Side chain by side chain: a minibinder for a DUF4326 protein

The starting design was an 81-residue helical minibinder set against a DUF4326 domain-containing protein from Pseudomonadota. All structures here were computed, and every effect on binding is a prediction rather than a measurement.

Target sequence: MTAPVRLQLSRRRGFDLQAHSRSLNGLAAVVVARPGRWGNPFRIGVDGDRATCVARFAARLEAQPHALDLTVLRGRNLACWCSLDGPCHADVLLARANA

Starting design: SFEEELNEIIELAFVNADEGITKFVNLIINSSEKELSIVEKKLLEKLKKYKSAGDDAKREIIEELLVYLKGFREPSEAYHF

The two are predicted to dock like this:
């Protein structure tokens, strides 16, 4: 059994998100990218740099813990366009959904 | 067929938005420009239908799919979340 992880979506043709997700740890994936309901409303370059926007997302979720029903994300890998090299709001969602 | 798969994904999104949207994003990643045009046309037709019918829940789902499609076709740093 492995913990859910963050995935990076690919624009390359042939990309199969669920096959990729299950090959890593057996878990299905959910897309949490903007502009969807799970997306980070704080925009890079408008509301701060990448790290600041993620920190603001975390603070907002902490302040309003019932604004989103995170139970649907529990046990799922979370996919976003963000590079895996840096912070992403999907990391915040992973921690909160699986706490 | 492509259109059958698209219709199934849209119907799934109406009953389980997260699963439907996830499948939709994977569909458009693998779609040709012709197929993306078909997707846009179908979504706009459904948007008109559900706006006229006053079905807010389905309208909102269709609007969300259209925004994903737009972001995919015109990616910018603002869409790197």
């Amino acid at each position: 059994m492995t913990a859910p992880v963050r995935l990076q979506l690919s624009r390359r043709r042939g990309f199969d998100l669920q096959a990729h997700s299950r090959s890593l740890n057996g878990l299905a994936a959910v897309v949490v990218a903007r502009p969807g309901r799970w997306g980070n409303p704080f925009r890079i370059g408008v509301d701060g740099d990448r790290a600041t926007c993620v920190a603001r997302f975390a603070a907002r979720l902490e302040a309003q813990p019932h604004a989103l029903d995170l139970t649907v994300l529990r046990g799922r890998n979370l996919a976003c366009w963000c590079s895996l090299d840096g912070p992403c709001h999907a990391d915040v969602l992973l921690a909160r959904a699986n706490a | 067929s492509f259109e059958e798969e698209l219709n199934e994904i849209i119907e799934l999104a109406f009953v389980n938005a997260d699963e439907g949207i996830t499948k939709f994003v994977n569909l458009i990643i693998n779609s040709s420009e012709k197929e993306l045009s078909i997707v846009e046309k179908k979504l706009l037709e459904k948007l008109k239908k559900y706006k006229s019918a006053g079905d807010d829940a389905k309208r909102e789902i269709i609007e969300e799919l259209l925004v994903y499609l737009k972001g995919f076709r015109e990616p910018s740093e603002a869409y790197h979340f």

The binder's helix 2 ran along the target's R11 to L17 stretch and the strand carrying V31, with binder N26 and N30 hydrogen bonding to the target backbone. Helix 4 lay against the target's A33 to R37 loop, while binder F72 rested on target R11 and W81. The binder's tail ended with F81 against target C80 and C82. Each step below altered the best design so far, called the template.

1. N26->H, in helix 2, appeared highly detrimental to predicted binding. The asparagine had hydrogen bonded to the backbone of target F15 and L17 and rested against D16 and L17. With histidine, the binder could not be placed reliably. A ring probably could not reproduce the geometry of the small amide, and the template was kept.

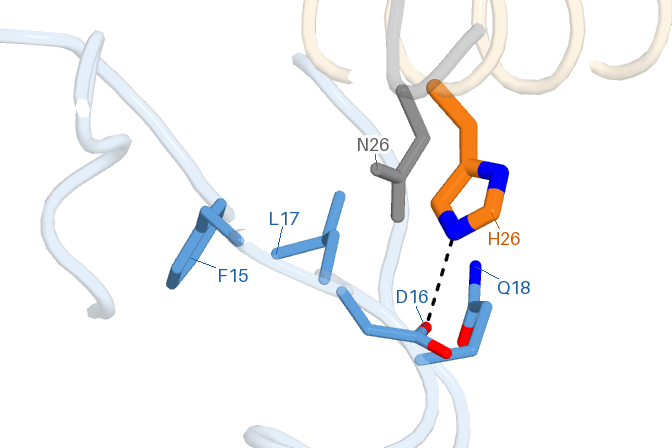
N26->H beside target F15, D16, L17 and Q18, with the old side chain gray, the new one orange and target residues blue. In every panel, a dashed line is a polar contact in that particular model; the text follows the consensus of the predictions, so the two can differ.

2. Judged against the template, H80->E in the tail conferred improved predicted binding. Histidine had only grazed target I44 and W81, and glutamate merely brushed I44, but neighboring binder F81 gained contact with target C88. The benefit may have come from how the tail settled. E80 was carried forward.

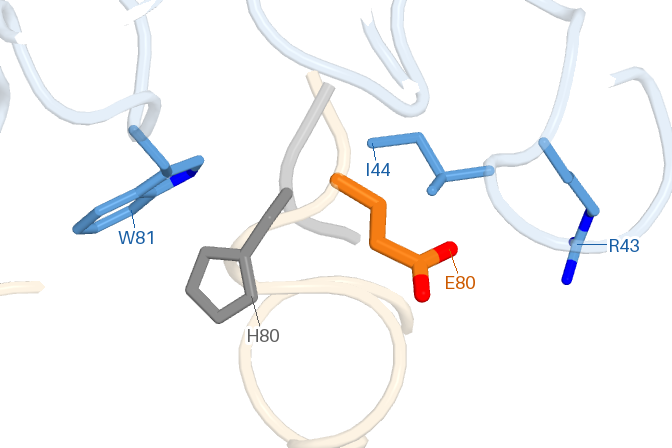
H80->E with target R43, I44 and W81.

3. Think of N26->S/F72->E, in helices 2 and 4, as a large downgrade to modeled binding. The shorter serine lost the hydrogen bonds to the backbone of target F15 and L17. Glutamate traded aromatic packing against target R11 and W81 for a salt bridge to R11, and binder D18 and T22 lost polar contacts too. Neither mutation could be blamed alone, and both were dropped.

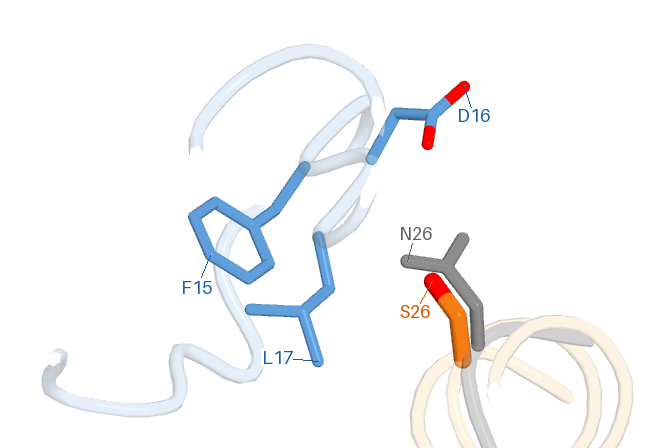
N26->S with target F15, D16 and L17.

4. Carrying N30->Y at the end of helix 2, the binder was predicted to bind far worse than the template. The asparagine had nestled against target G14 and hydrogen bonded to the backbone of G14 and F15. The variant had no dependable placement, plausibly because tyrosine was a poor match for such a close, polar site.

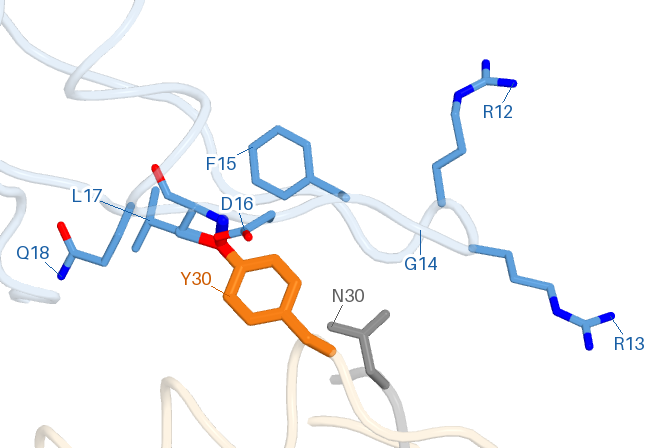
N30->Y along the target stretch from R12 to Q18.

5. N30->I appeared severely detrimental to computed binding, and again no trustworthy complex emerged. Isoleucine is smaller than tyrosine, but its side chain cannot hydrogen bond to target G14 or F15. Together, these variants suggested that the amide itself mattered, and N30 stayed.

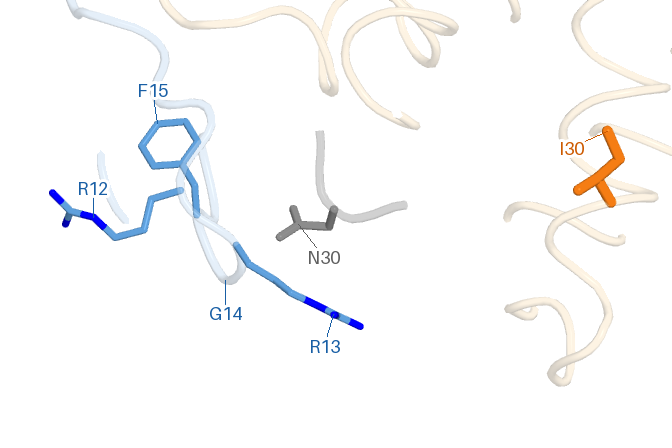
N30->I, with the variant laid onto the earlier design's pose, beside target R12, R13, G14 and F15.

6. Compared with the template, E77->D in the tail conferred essentially no change in predicted binding. Neither acid held a steady contact with the target, so shortening the side chain while keeping its charge seemingly had little to disturb. The template retained E77.

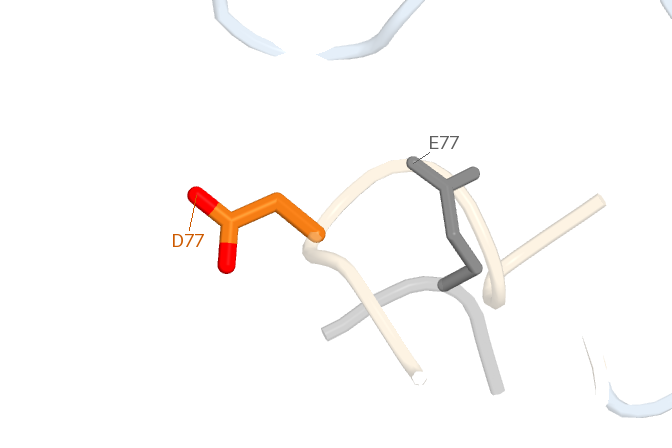
E77->D, with the old binder laid onto the new pose and no target residue close enough to draw.

7. Y68->F/E80->D, in helix 4 and the tail, amounted to an upgrade in expected binding. Tyrosine had lain against target P35 and G36, whereas phenylalanine also covered A33 and R34. The shorter acid at binder position 80 shifted its light touch from target I44 to C80, W81 and C82. Losing the hydroxyl may have let the ring fit the loop more closely, but neither mutation was tested alone. Both entered the template.

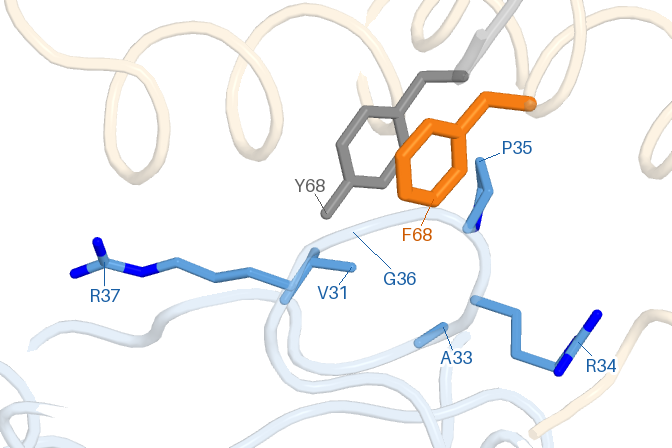
Y68->F with target V31 and the loop from A33 to R37.

8. With K48->S in helix 3, the binder was predicted to bind much like the template. Neither lysine nor serine engaged the target consistently, which probably explained the indifference to losing a positive charge. The mutation was not kept.

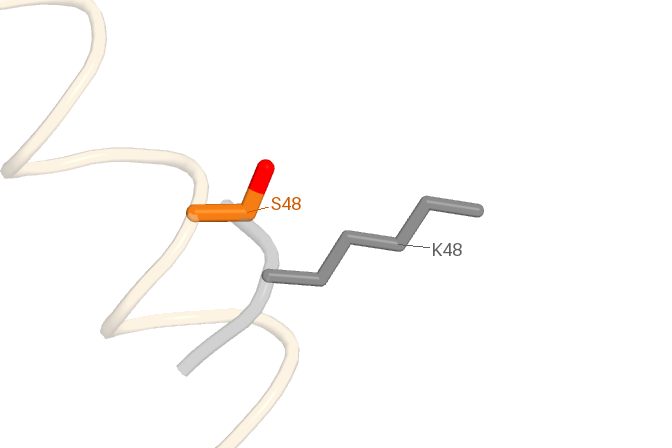
K48->S, with no target residue near enough to be shown.

9. I29->Y, in helix 2, appeared very damaging to modeled binding. Isoleucine had fitted among target S10, R11, F15 and W81, where aromatic rings suited its branched hydrocarbon. The tyrosine variant yielded no convincing arrangement on the target, suggesting that the site lacked room for it. I29 remained.

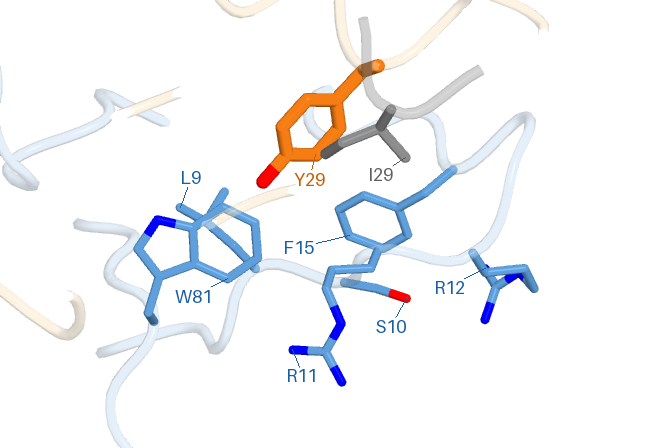
I29->Y among target L9, S10, R11, R12, F15 and W81.

10. Relative to the template, F81->Q at the binder's C-terminus conferred better predicted binding. Phenylalanine had packed against a broad patch including target N40, I44, V54, C82 and H89. Glutamine gave up some of that packing but kept the backbone hydrogen bonds to target R34 and H89, touched C80 and C88, and bonded to N40 through both side chain and backbone. This partly polar site apparently suited a slender amide, and Q81 joined the template.

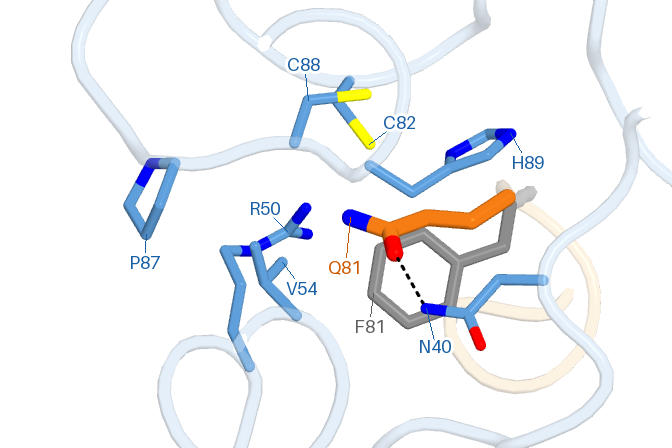
F81->Q with target N40, R50, V54, C82, P87, C88 and H89.

11. Think of I29->Y, repeated on the updated template, as a steep downgrade to predicted binding. Isoleucine had been seated against target R11, F15 and W81, and with tyrosine the binder's position was again uncertain. The new tail evidently did not compensate, and the mutation was discarded.

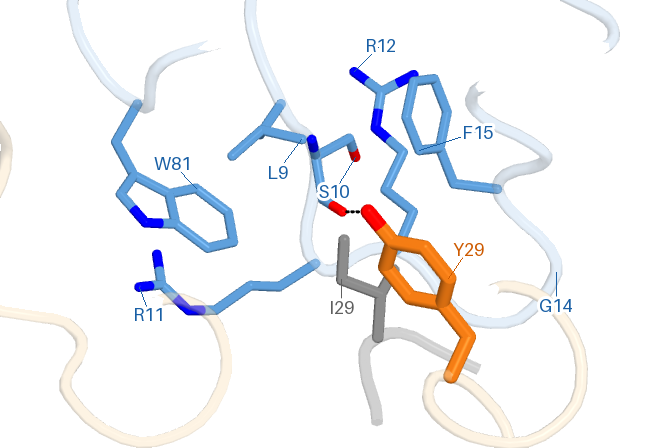
I29->Y with target L9 to R12, G14, F15 and W81.

12. Carrying Q81->H, the binder was expected to bind far worse than the template. Histidine still hydrogen bonded to target N40, but its backbone lost the bonds to N40 and H89, and packing against target C80 and H89 disappeared. Farther off, binder D18 lost its salt bridge to target R37, and binder V25 parted from target W81. Since phenylalanine had also trailed glutamine, a rigid ring may have seated the terminus less well. Q81 stayed.

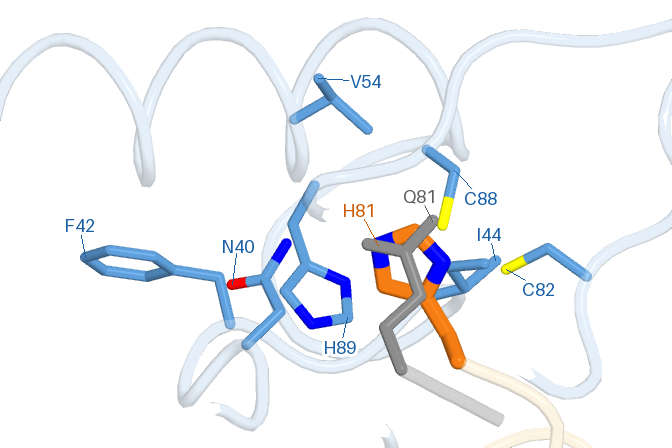
Q81->H with target N40, F42, I44, V54, C82, C88 and H89.

13. S31->W, in the loop after helix 2, appeared strongly detrimental to computed binding. Serine had only skimmed target R13, and tryptophan found no lasting partner. Binder N26 gained packing against target D16 and L17 but lost its hydrogen bond to F15, while binder N30 and V25 lost packing against target G14 and W81, respectively. The bulky ring may have nudged the helix out of position, and it was left out.

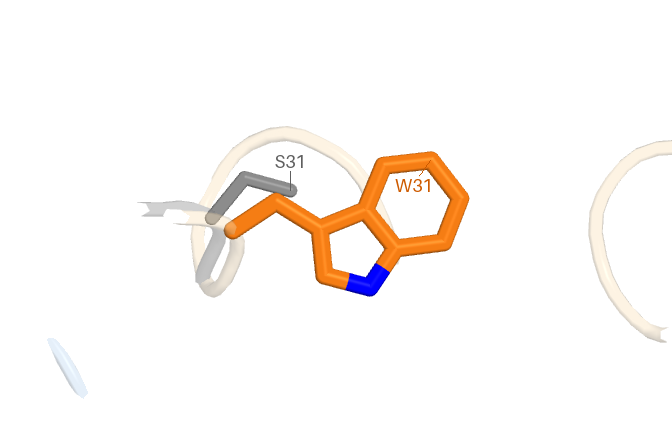
S31->W, with no target residue within drawing range.

14. Judged against the template, D80->V conferred diminished predicted binding. Aspartate had formed a salt bridge with target R50 while leaning on W81. Valine touched target W81 and C82 but could not pair with the arginine. Binder Q81 gained a hydrogen bond to the backbone of target P87, and binder V25 lost touch with target W81. As in the second step, an acid seemed preferable here, so D80 was retained.

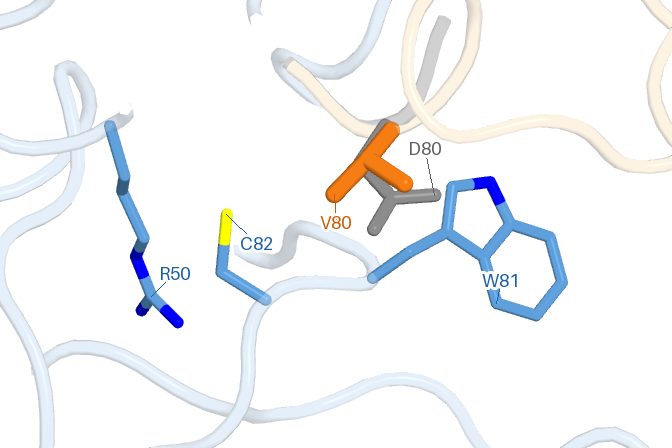
D80->V with target R50, W81 and C82.

15. P75->H, in the tail, was a major downgrade to modeled binding. Proline had rested on target R11, which histidine hardly reached. Binder E64 gained contacts with target G36 and R37, but binder D18 lost its salt bridge to target R37 and binder V25 its contact with target W81. Proline's rigidity may have helped steer the tail, and it stayed in the template.

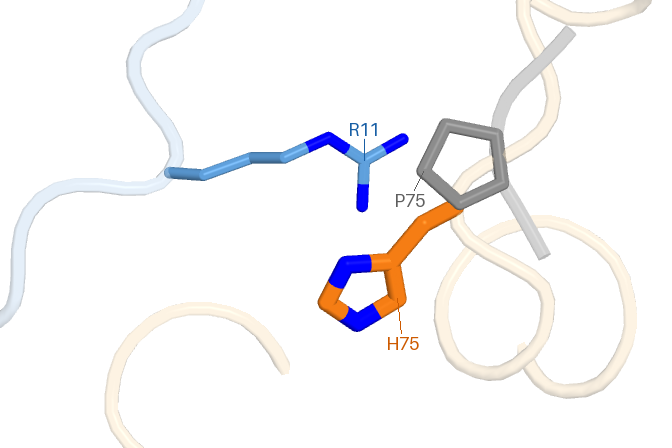
P75->H next to target R11.

16. With E64->M in helix 4, the binder was predicted to bind better than the template. Glutamate had scarcely met target P35, whereas methionine packed against it. A flexible, nonpolar chain was plausibly a better match for the proline ring. In helix 2, I21 also gained contact with target V31, and I29 with target S10. M64 was carried forward.

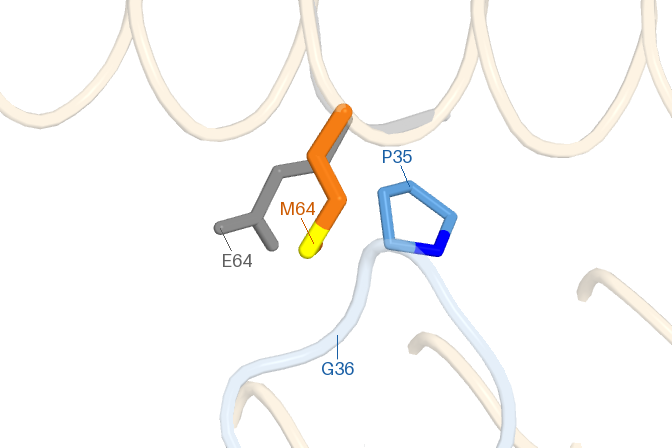
E64->M beside target P35 and G36.

17. I29->N appeared sharply detrimental to predicted binding. Asparagine hydrogen bonded to the backbone of target S10 but surrendered isoleucine's packing against S10, R11, F15 and W81. Binder T22 and V25 also lost nonpolar contacts, although new contacts formed with target D16 and Q18. Alongside the tyrosine results, this pointed to a need for a compact hydrophobic residue, and I29 was kept.

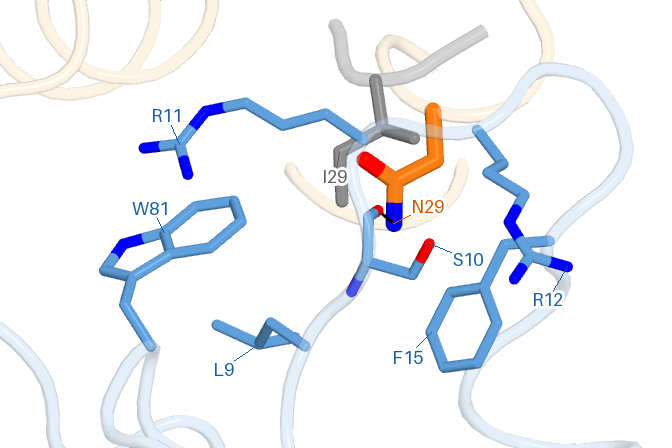
I29->N among target L9, S10, R11, R12, F15 and W81.

The best design was the one from step 16, carrying E64->M/Y68->F/H80->D/F81->Q relative to the start. Its predicted binding was far better than that of the starting design, and its interface was modeled with confidence.

Final design: SFEEELNEIIELAFVNADEGITKFVNLIINSSEKELSIVEKKLLEKLKKYKSAGDDAKREIIEMLLVFLKGFREPSEAYDQ

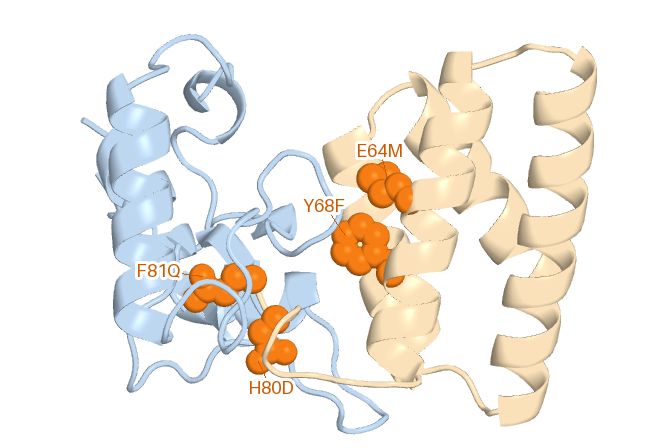
The whole final complex, with the target pale blue, the binder pale orange and the side chains of E64->M/Y68->F/H80->D/F81->Q as orange spheres.

What did this target want from a binder? On helix 2, the predictions favored asparagines at 26 and 30, bonding to the backbone of target G14, F15 and L17, and a compact hydrophobic residue at 29, against target F15 and W81. Binder I21, T22 and V25 covered target V31, while binder D18 and E19 paired with target R37 and R76, though these positions were never varied.

On helix 4, the predictions favored nonpolar side chains around target P35: methionine at 64 and, with less direct evidence, phenylalanine at 68. Binder F72 and P75 lay against target R11. The tail did best with an acid at 80 and glutamine at 81, hydrogen bonded to target R34, N40 and H89. In the final model, target R50 paired with binder E77 instead of D80, so the preference for an acid at 80 may not have depended on one fixed salt bridge.

The predictions argued against replacing the binder's N26 or N30, putting a large ring or a polar amide at 29, adding tryptophan at 31, using histidine at 75 or 81, and removing the negative charge at 80.